Q: A phenylalanine in a loop of the target, Short-chain collagen C4-like, touches all three CDRs of the starting nanobody.

The target is: MGGAVYVRWGGLFVQWPGTELVYSGRAGGSRYNHRGGGANHLCMPDDPEHLQYTSGVQGNSYMYGVEYRPHSQPLQTVNYHNVPCAVCHVTTRATLLMIPAKVNCPTNWTTEYTGYLMTERYGHHRSTYECVDKDPESVAGLNGSNDYQALLYHVEPICTGLSCPPYDSEKELTCVVCSH

The starting binder is: QVQLQESGGGLVQAGGSLRLSCAASGRTISKVLVGWFRQAPGKEREFVAAIVGTRGYTKYVDSVKGRFTISRDNSKNTVYLEMNSLKPEDTAVYYCGAPKSERNRSIDPEAMDYWGQGTQVTVSS

Backbone model:
């Protein structure tokens, strides 16, 4: 009974059978240079449903896809690709925790996935931090995109305020999503 | 009622290519995970590649990334594995597998409800 729900950013698959898909899709967000819209990301379903609408663009708020933009070897193979996502339900555990800057969960917690902490570039309009799967999936037939959208860059720690050591300004921050 | 049938295996020299097919019947595979797995003698069945969802999201084990490509033809209800730059380490019986539910996104072999009979791939050096 019970259970926890999380979004797996960049991953559409699980290693073990105790987690099930609620729905999958593509990450959505606000364009990097737009001041309006939400700062958060949403997993946009592959099968949207509609209510009453007015045809044509109305000059409202806009939902864009999200692109990976790593500069370094971690995740470089998905650079310019759109970020897929899955909303997952852990059926056998009720507590969920995302831990930045870690790769292992606490003792007796289950690792749902490990990844890299990512968010918008420092010179762009801000968005939320997301834990992006370290083995990100590729969409069949999808090649890189140069369309500027919402963007996810690696996060590097800055040693003003964060202690270095143990942090290292030359190392992209990690993350892990845990359940118990 | 659901049946999976692999074909396309064979003997090939290192560096060669093969294309495996997994034809499904009794169920449309356009939304459910379909995976390729392989089993070398004396080893457990291991994940190779999977495709899932209407958009065709894919995943590969690290040792085959860049060499193998999984694809799907919904009109033929068939999943393919194109294997290039084959190595002797790729020698195994290749199976396609699928879970019962489209909500099951596990790549663990124990999560599969249906299996094909397997097709042998032998890569000689």
């Amino acid at each position: 009974m019970g259970g926890a729900v999380y979004v797996r950013w960049g991953g559409l698959f699980v290693q073990w059978p105790g987690t099930e898909l609620v729905y999958s899709g593509r990450a959505g967000g606000s364009r990097y240079n737009h001041r309006g819209g939400g700062a958060n990301h949403l997993c946009m379903p592959d099968d949207p449903e509609h209510l009453q609408y007015t045809s044509g663009v109305q000059g409202n708020s806009y939902m864009y896809g999200v692109e990976y933009r790593p500069h370094s070897q971690p995740l470089q193979t998905v650079n310019y690709h759109n970020v897929p996502c899955a909303v997952c339900h852990v059926t056998t555990r009720a507590t969920l925790l995302m831990i930045p800057a870690k790769v292992n969960c606490p003792t007796n917690w289950t690792t749902e996935y490990t990844g890299y902490l990512m968010t918008e570039r420092y010179g762009h309009h801000r968005s939320t931090y997301e834990c992006v799967d370290k083995d990100p999936e590729s969409v069949a037939g999808l090649n890189g995109s140069n369309d500027y959208q919402a963007l996810l860059y690696h996060v590097e720690p800055i040693c003003t305020g964060l202690s270095c050591p143990p942090y290292d300004s030359e190392k992209e921050l990690t993350c892990v999503v845990c359940s118990h | 009622q659901v049946q999976l049938q692999e074909s396309g295996g064979g003997l090939v020299q290192a560096g060669g290519s093969l294309r495996l097919s997994c034809a499904a019947s009794g169920r449309t595979i356009s939304k459910v995970l379909v995976g390729w797995f392989r089993q070398a003698p004396g080893k457990e069945r291991e994940f190779v590649a999977a495709i899932v969802g209407t958009r065709g999201y894919t995943k590969y084990v690290d040792s085959v990334k860049g060499r193998f490509t999984i694809s799907r033809d919904n009109s033929k209800n068939t999943v393919y594995l194109e294997m290039n730059s084959l190595k002797p380490e790729d020698t195994a019986v290749y199976y396609c597998g699928a879970p019962k539910s489209e909500r099951n996104r596990s790549i663990d072999p124990e999560a599969m409800d249906y299996w094909g009979q397997g097709t042998q791939v032998t890569v000689s050096s």

How should I read the outcomes?

A: All binding effects here come from predicted structures, with none measured in a laboratory. Each mutant is compared with the working design, the best so far. Numbering runs sequentially along each chain, without an antibody scheme, and mutations are always in the binder.

Q: What does E110A do? This CDR3 glutamate has no lasting contact with the target.

A: It is computed to be unfavorable and is dropped. No reliable binding arrangement emerges, and the contacts don't explain why.

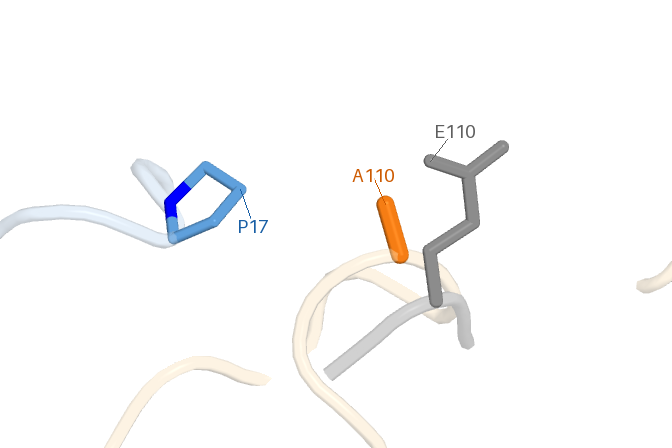
E110A near target P17, with the old side chain gray, the new one orange and the target blue. Dashes in these pictures mark polar contacts in a single prediction; the text counts only contacts that most of the models share.

Q: And Y57L+T58Y in CDR2? Y57 rests on target L12 and hydrogen-bonds to target D46, while T58 grazes target F13 and E137.

A: The predicted effect is strongly negative, with the binder's placement uncertain. Leucine cannot make tyrosine's hydrogen bond, which may matter, but either mutation could be responsible.

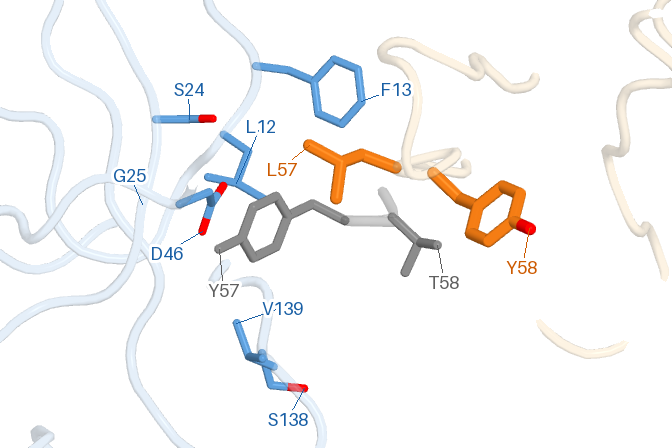
Y57L+T58Y with target L12, F13 and D46.

Q: L33 in CDR1 lies against that phenylalanine, target F13. What about L33Y?

A: Here it is computed to be highly unfavorable, and no dependable complex is modelled. The larger ring may not fit in these surroundings.

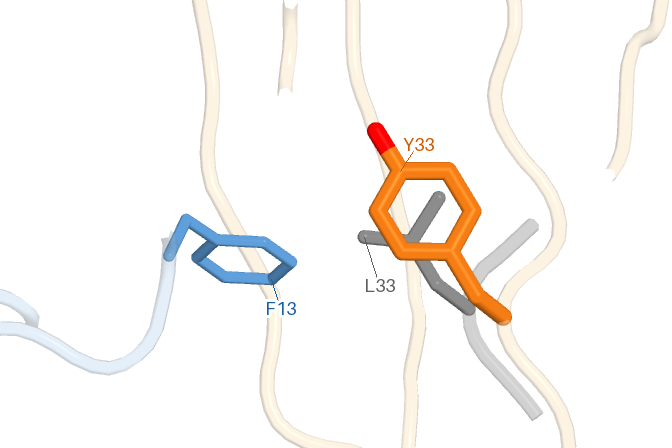
L33Y beside target F13.

Q: How does R105K+S106N fare in CDR3? R105 hydrogen-bonds to the target's L12 backbone and S24, touches its L21 and pairs backbones with its V14. S106 hydrogen-bonds to the target's Q15 backbone.

A: The predicted effect is large and negative, leaving no clear docking position. Lysine may be unable to reproduce arginine's spread of hydrogen bonds, though S106N could also contribute.

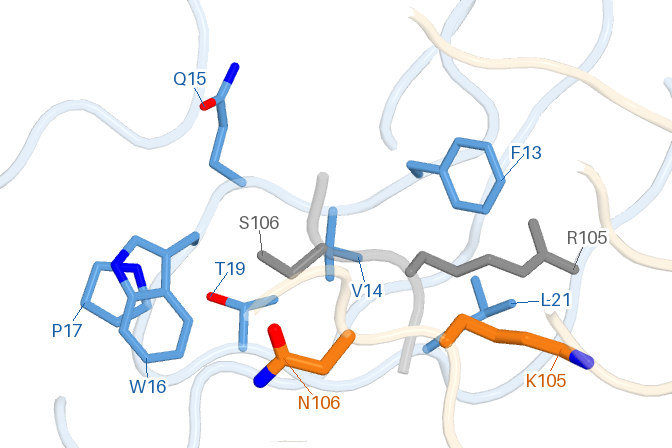
R105K+S106N with target V14, Q15 and L21.

Q: What about I51L+Y57Q? I51 has no persistent target contact, and Y57 meets target L12 and D46.

A: The pair is computed to be very unfavorable, and the interface becomes uncertain. Glutamine can hydrogen-bond but may not match the ring's reach and packing. The share due to I51L is unknown.

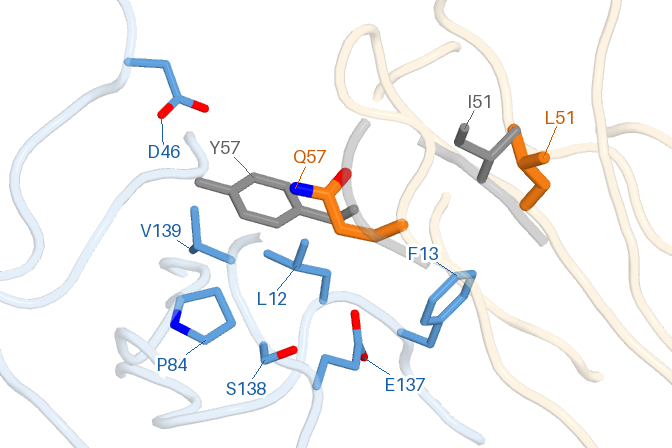
I51L+Y57Q with target L12, F13 and D46.

Q: S106G removes the hydroxyl that bonds to the target's Q15 backbone. What follows?

A: The predicted effect is strongly negative, with no trustworthy placement. The lost bond could be the cause, or glycine may loosen the loop where it pairs with target V14.

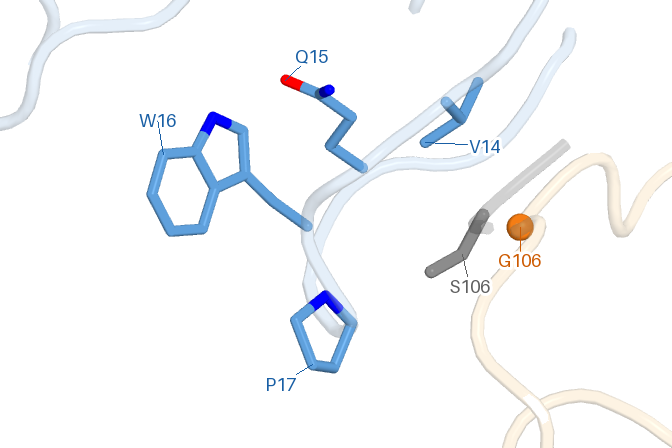
S106G with target V14, Q15 and W16.

Q: And Y57S alone, replacing the ring that meets target L12 and D46?

A: It is computed to be unfavorable, and its contacts cannot be assigned. Serine keeps a hydroxyl but is probably too short to reach the same partners.

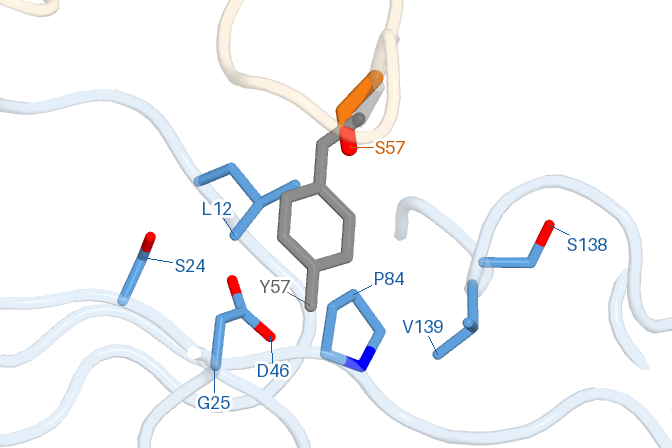
Y57S with target L12 and D46.

Q: What of R103T+S106N? R103 hydrogen-bonds to the backbone of target L21, and S106 to that of target Q15.

A: The predicted effect is negative, without a settled binding mode. Either change might disturb CDR3's alignment along the target backbone. The starting sequence remains the working design.

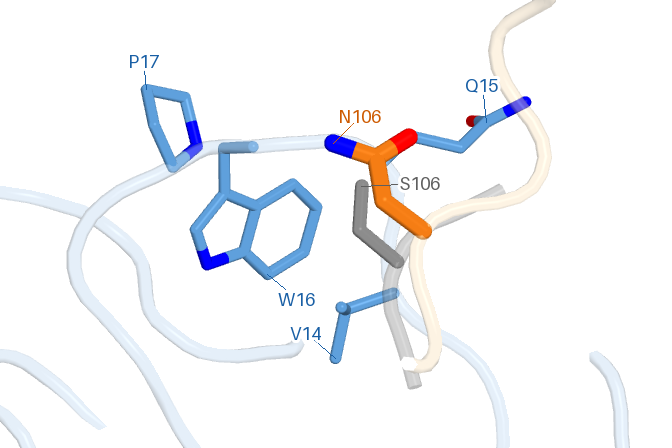
S106N with target V14, Q15 and W16.

Q: Then T54K+R55W in CDR2? T54 has no regular partner. R55 forms a salt bridge with target D46 and also lies against the positively charged target R26.

A: This is computed to be favorable and becomes the working design. W55 rests on target D46, while K54 makes no consistent contact. Elsewhere, binder R103 gains a salt bridge to target E20, and binder N104 meets target W16. Relieving the repulsion between arginines may outweigh the lost bridge, although neither mutation is tested alone.

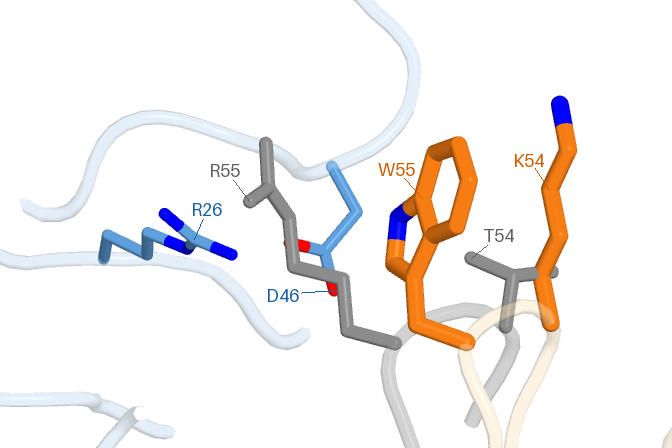
T54K+R55W with target R26 and D46.

Q: On that background, what does L33Y+P99A do? L33 touches target F13, and P99 in CDR3 has no stable target contact.

A: The predicted effect is positive, so both are carried forward. Y33 lies against target F13, now joined by binder A50, while A99 stays out of contact. Since L33Y alone is unfavorable in the starting sequence, context evidently matters. Removing proline may let the loops accommodate the ring, but the CDR2 changes could also be what permits it.

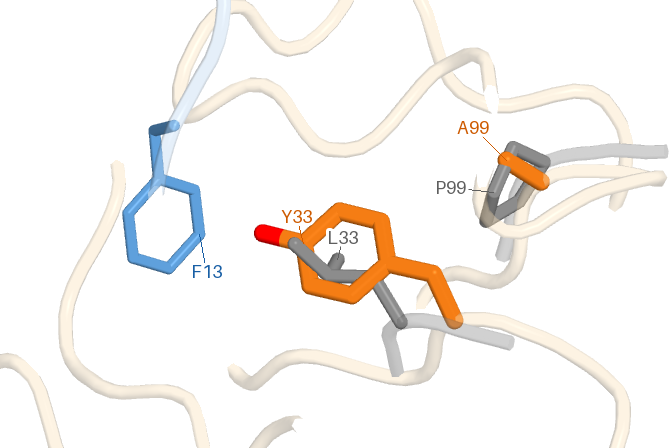
L33Y+P99A with target F13.

Q: E110 now just brushes target W16. How does E110A fare here?

A: The predicted effect is roughly neutral, and the working design keeps E110. Alanine brushes the same tryptophan. The earlier penalty seems to depend on the background, for reasons the contacts don't reveal.

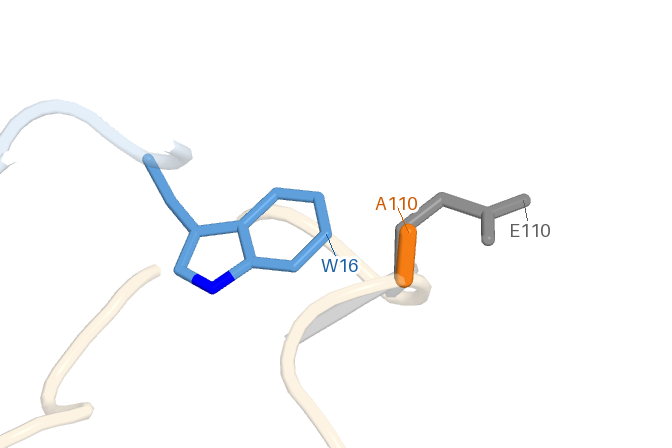
E110A beside target W16.

Q: What about T58V+R105K? T58 grazes target E137, while R105 engages target L12, F13, V14, L21 and S24.

A: The mutant is computed to be highly unfavorable. K105 retains the packing against target F13 and the backbone pairing with V14, but loses target L12, L21 and S24. New contacts, from binder V58 to target A140 and binder E110 to target W16, don't compensate. Losing arginine's network is the likely cause, though T58V cannot be excluded.

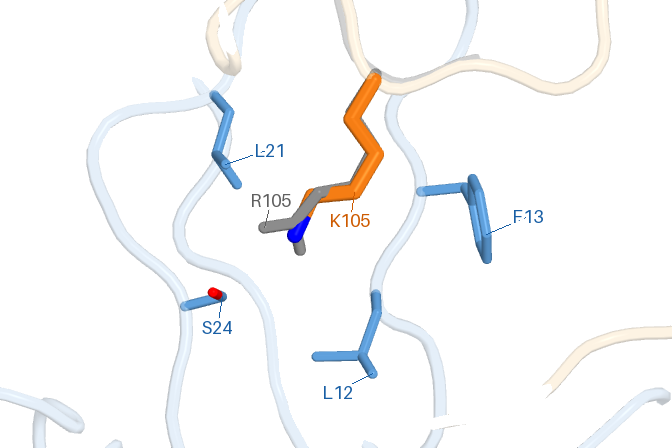
R105K with target L12, F13, L21 and S24.

Q: And R105N alone, starting from those same arginine contacts?

A: The predicted effect is strongly negative, and the binder has no reliable placement. This isolates the position, and suggests that it needs arginine's length and flat, hydrogen-donating guanidinium group, a combination neither asparagine nor lysine offers.

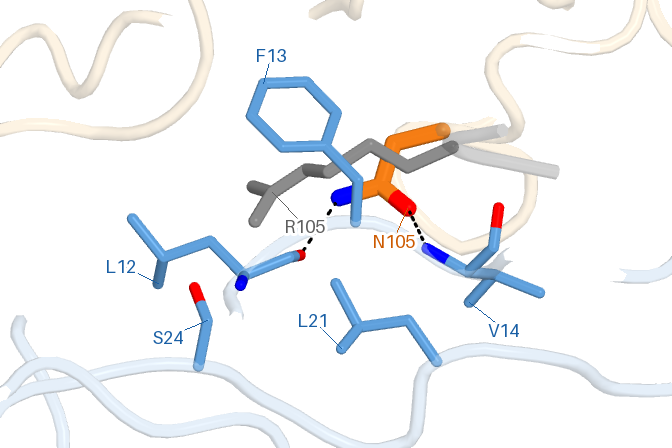
R105N with target L12, V14, L21 and S24.

Q: How about W55G+R103L? W55 touches and hydrogen-bonds to target D46. R103 forms a salt bridge with target E20 and pairs backbones with target L21.

A: It is computed to be very unfavorable, with no well-defined complex. Glycine removes a broad packing surface and leucine removes a complementary charge, so either or both could explain it.

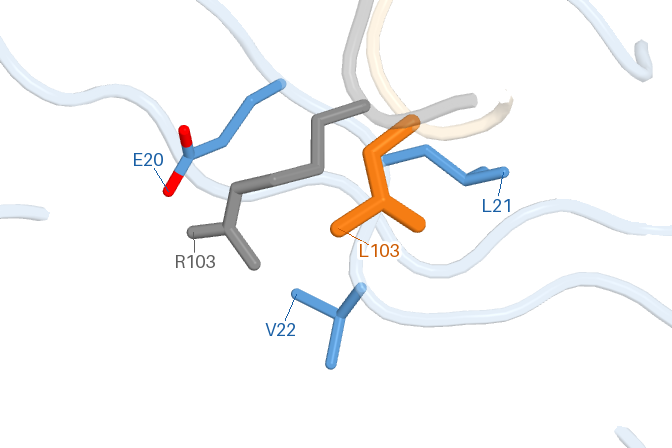
R103L with target E20, L21 and V22.

Q: What does Y57D do? Y57 now lies against target L12, D46 and V139, still hydrogen-bonding to D46.

A: The predicted effect is positive, and D57 enters the working design. It keeps contact with target L12 and forms a salt bridge with target R26. Binder K54 now touches target D46 and D47, with a backbone hydrogen bond to D46, while binder V52 leaves target F13.

Aspartate plausibly helps by supplying a negative charge that leucine, glutamine and serine lack. Those mutants still carry binder R55, however, so the comparison is imperfect.

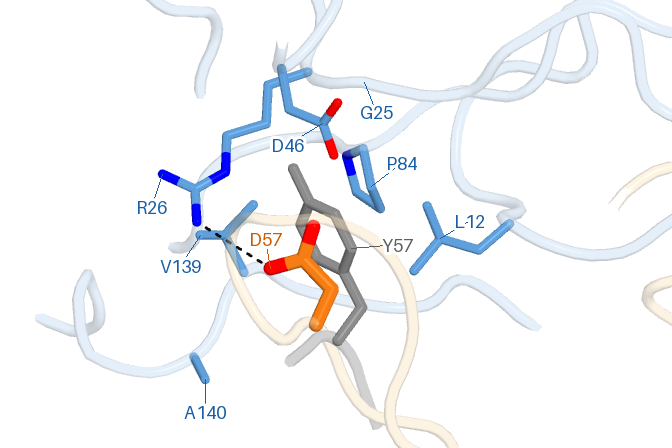
Y57D with target L12, R26 and D46.

Q: I107 in CDR3 sits against target F13. What happens with I107R?

A: It is computed to be strongly unfavorable. Arginine still touches the phenylalanine, but it approaches target R8 and the binder shifts. Repulsion between like charges, at a spot suited to a nonpolar side chain, is a likely explanation.

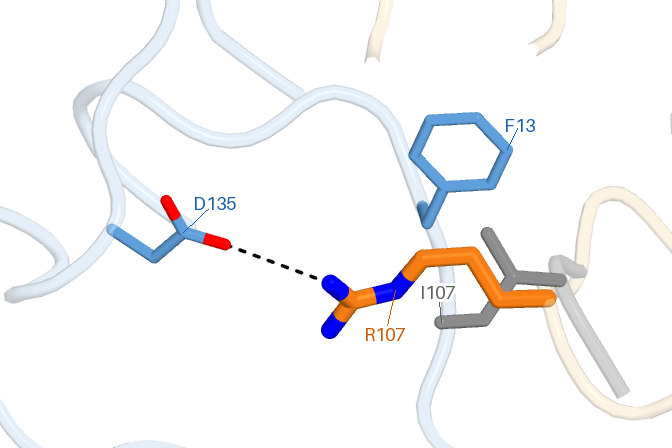
I107R with target F13 and D135.

Q: And W55G+N104S? W55 now covers target G25, R26, P45 and D46, and N104 touches target W16.

A: The predicted effect is large and negative. S104 still meets target W16, but G55 only skims target R26 and A140. Binder K54 loses its contacts with target D46 and D47, and binder D57 sits near the like-charged target D46. This points toward the missing tryptophan, which may brace CDR2, although N104S could contribute.

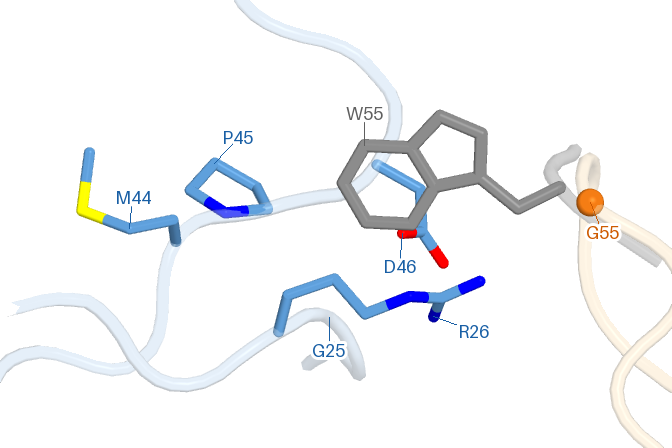
W55G with target G25, R26, P45 and D46.

Q: Which design comes out best overall?

A: The one carrying L33Y+T54K+R55W+Y57D+P99A, which is computed to be far more favorable than the start and has a confidently modelled interface.

Its sequence is: QVQLQESGGGLVQAGGSLRLSCAASGRTISKVYVGWFRQAPGKEREFVAAIVGKWGDTKYVDSVKGRFTISRDNSKNTVYLEMNSLKPEDTAVYYCGAAKSERNRSIDPEAMDYWGQGTQVTVSS

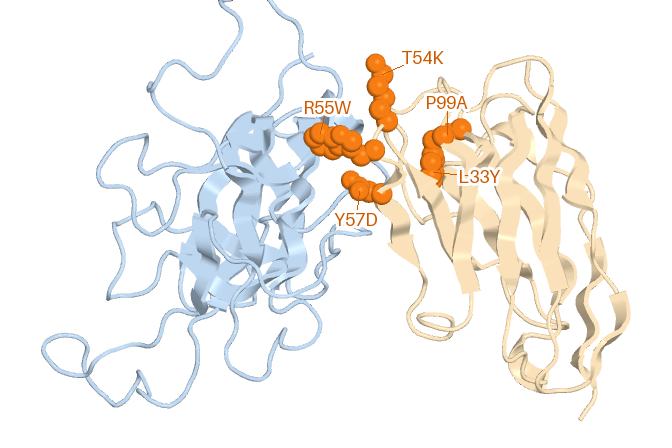
The whole final complex, with the target pale blue, the binder pale orange and side chains that differ from the start as orange spheres.

Q: So what does this target want from a binder?

A: The predictions favor aromatic and nonpolar side chains around target F13, supplied by binder Y33, A50 and I107. The tyrosine is favored only in the company of A99 and the altered CDR2. Binder K59 also touches that ring and forms a salt bridge with target E137, though it is never varied.

In CDR3, they favor backbone pairing with target V14 and L21, arginine at 105 for its hydrogen bonds, and probably a positive charge at 103 facing target E20. In CDR2, they favor a broad aromatic residue at 55 over target G25, R26, P45 and D46, with aspartate at 57 to complement R26.

They argue against replacing binder R105, putting glycine at 106 or probably at 55, and bringing positive charge close to target R8 or R26.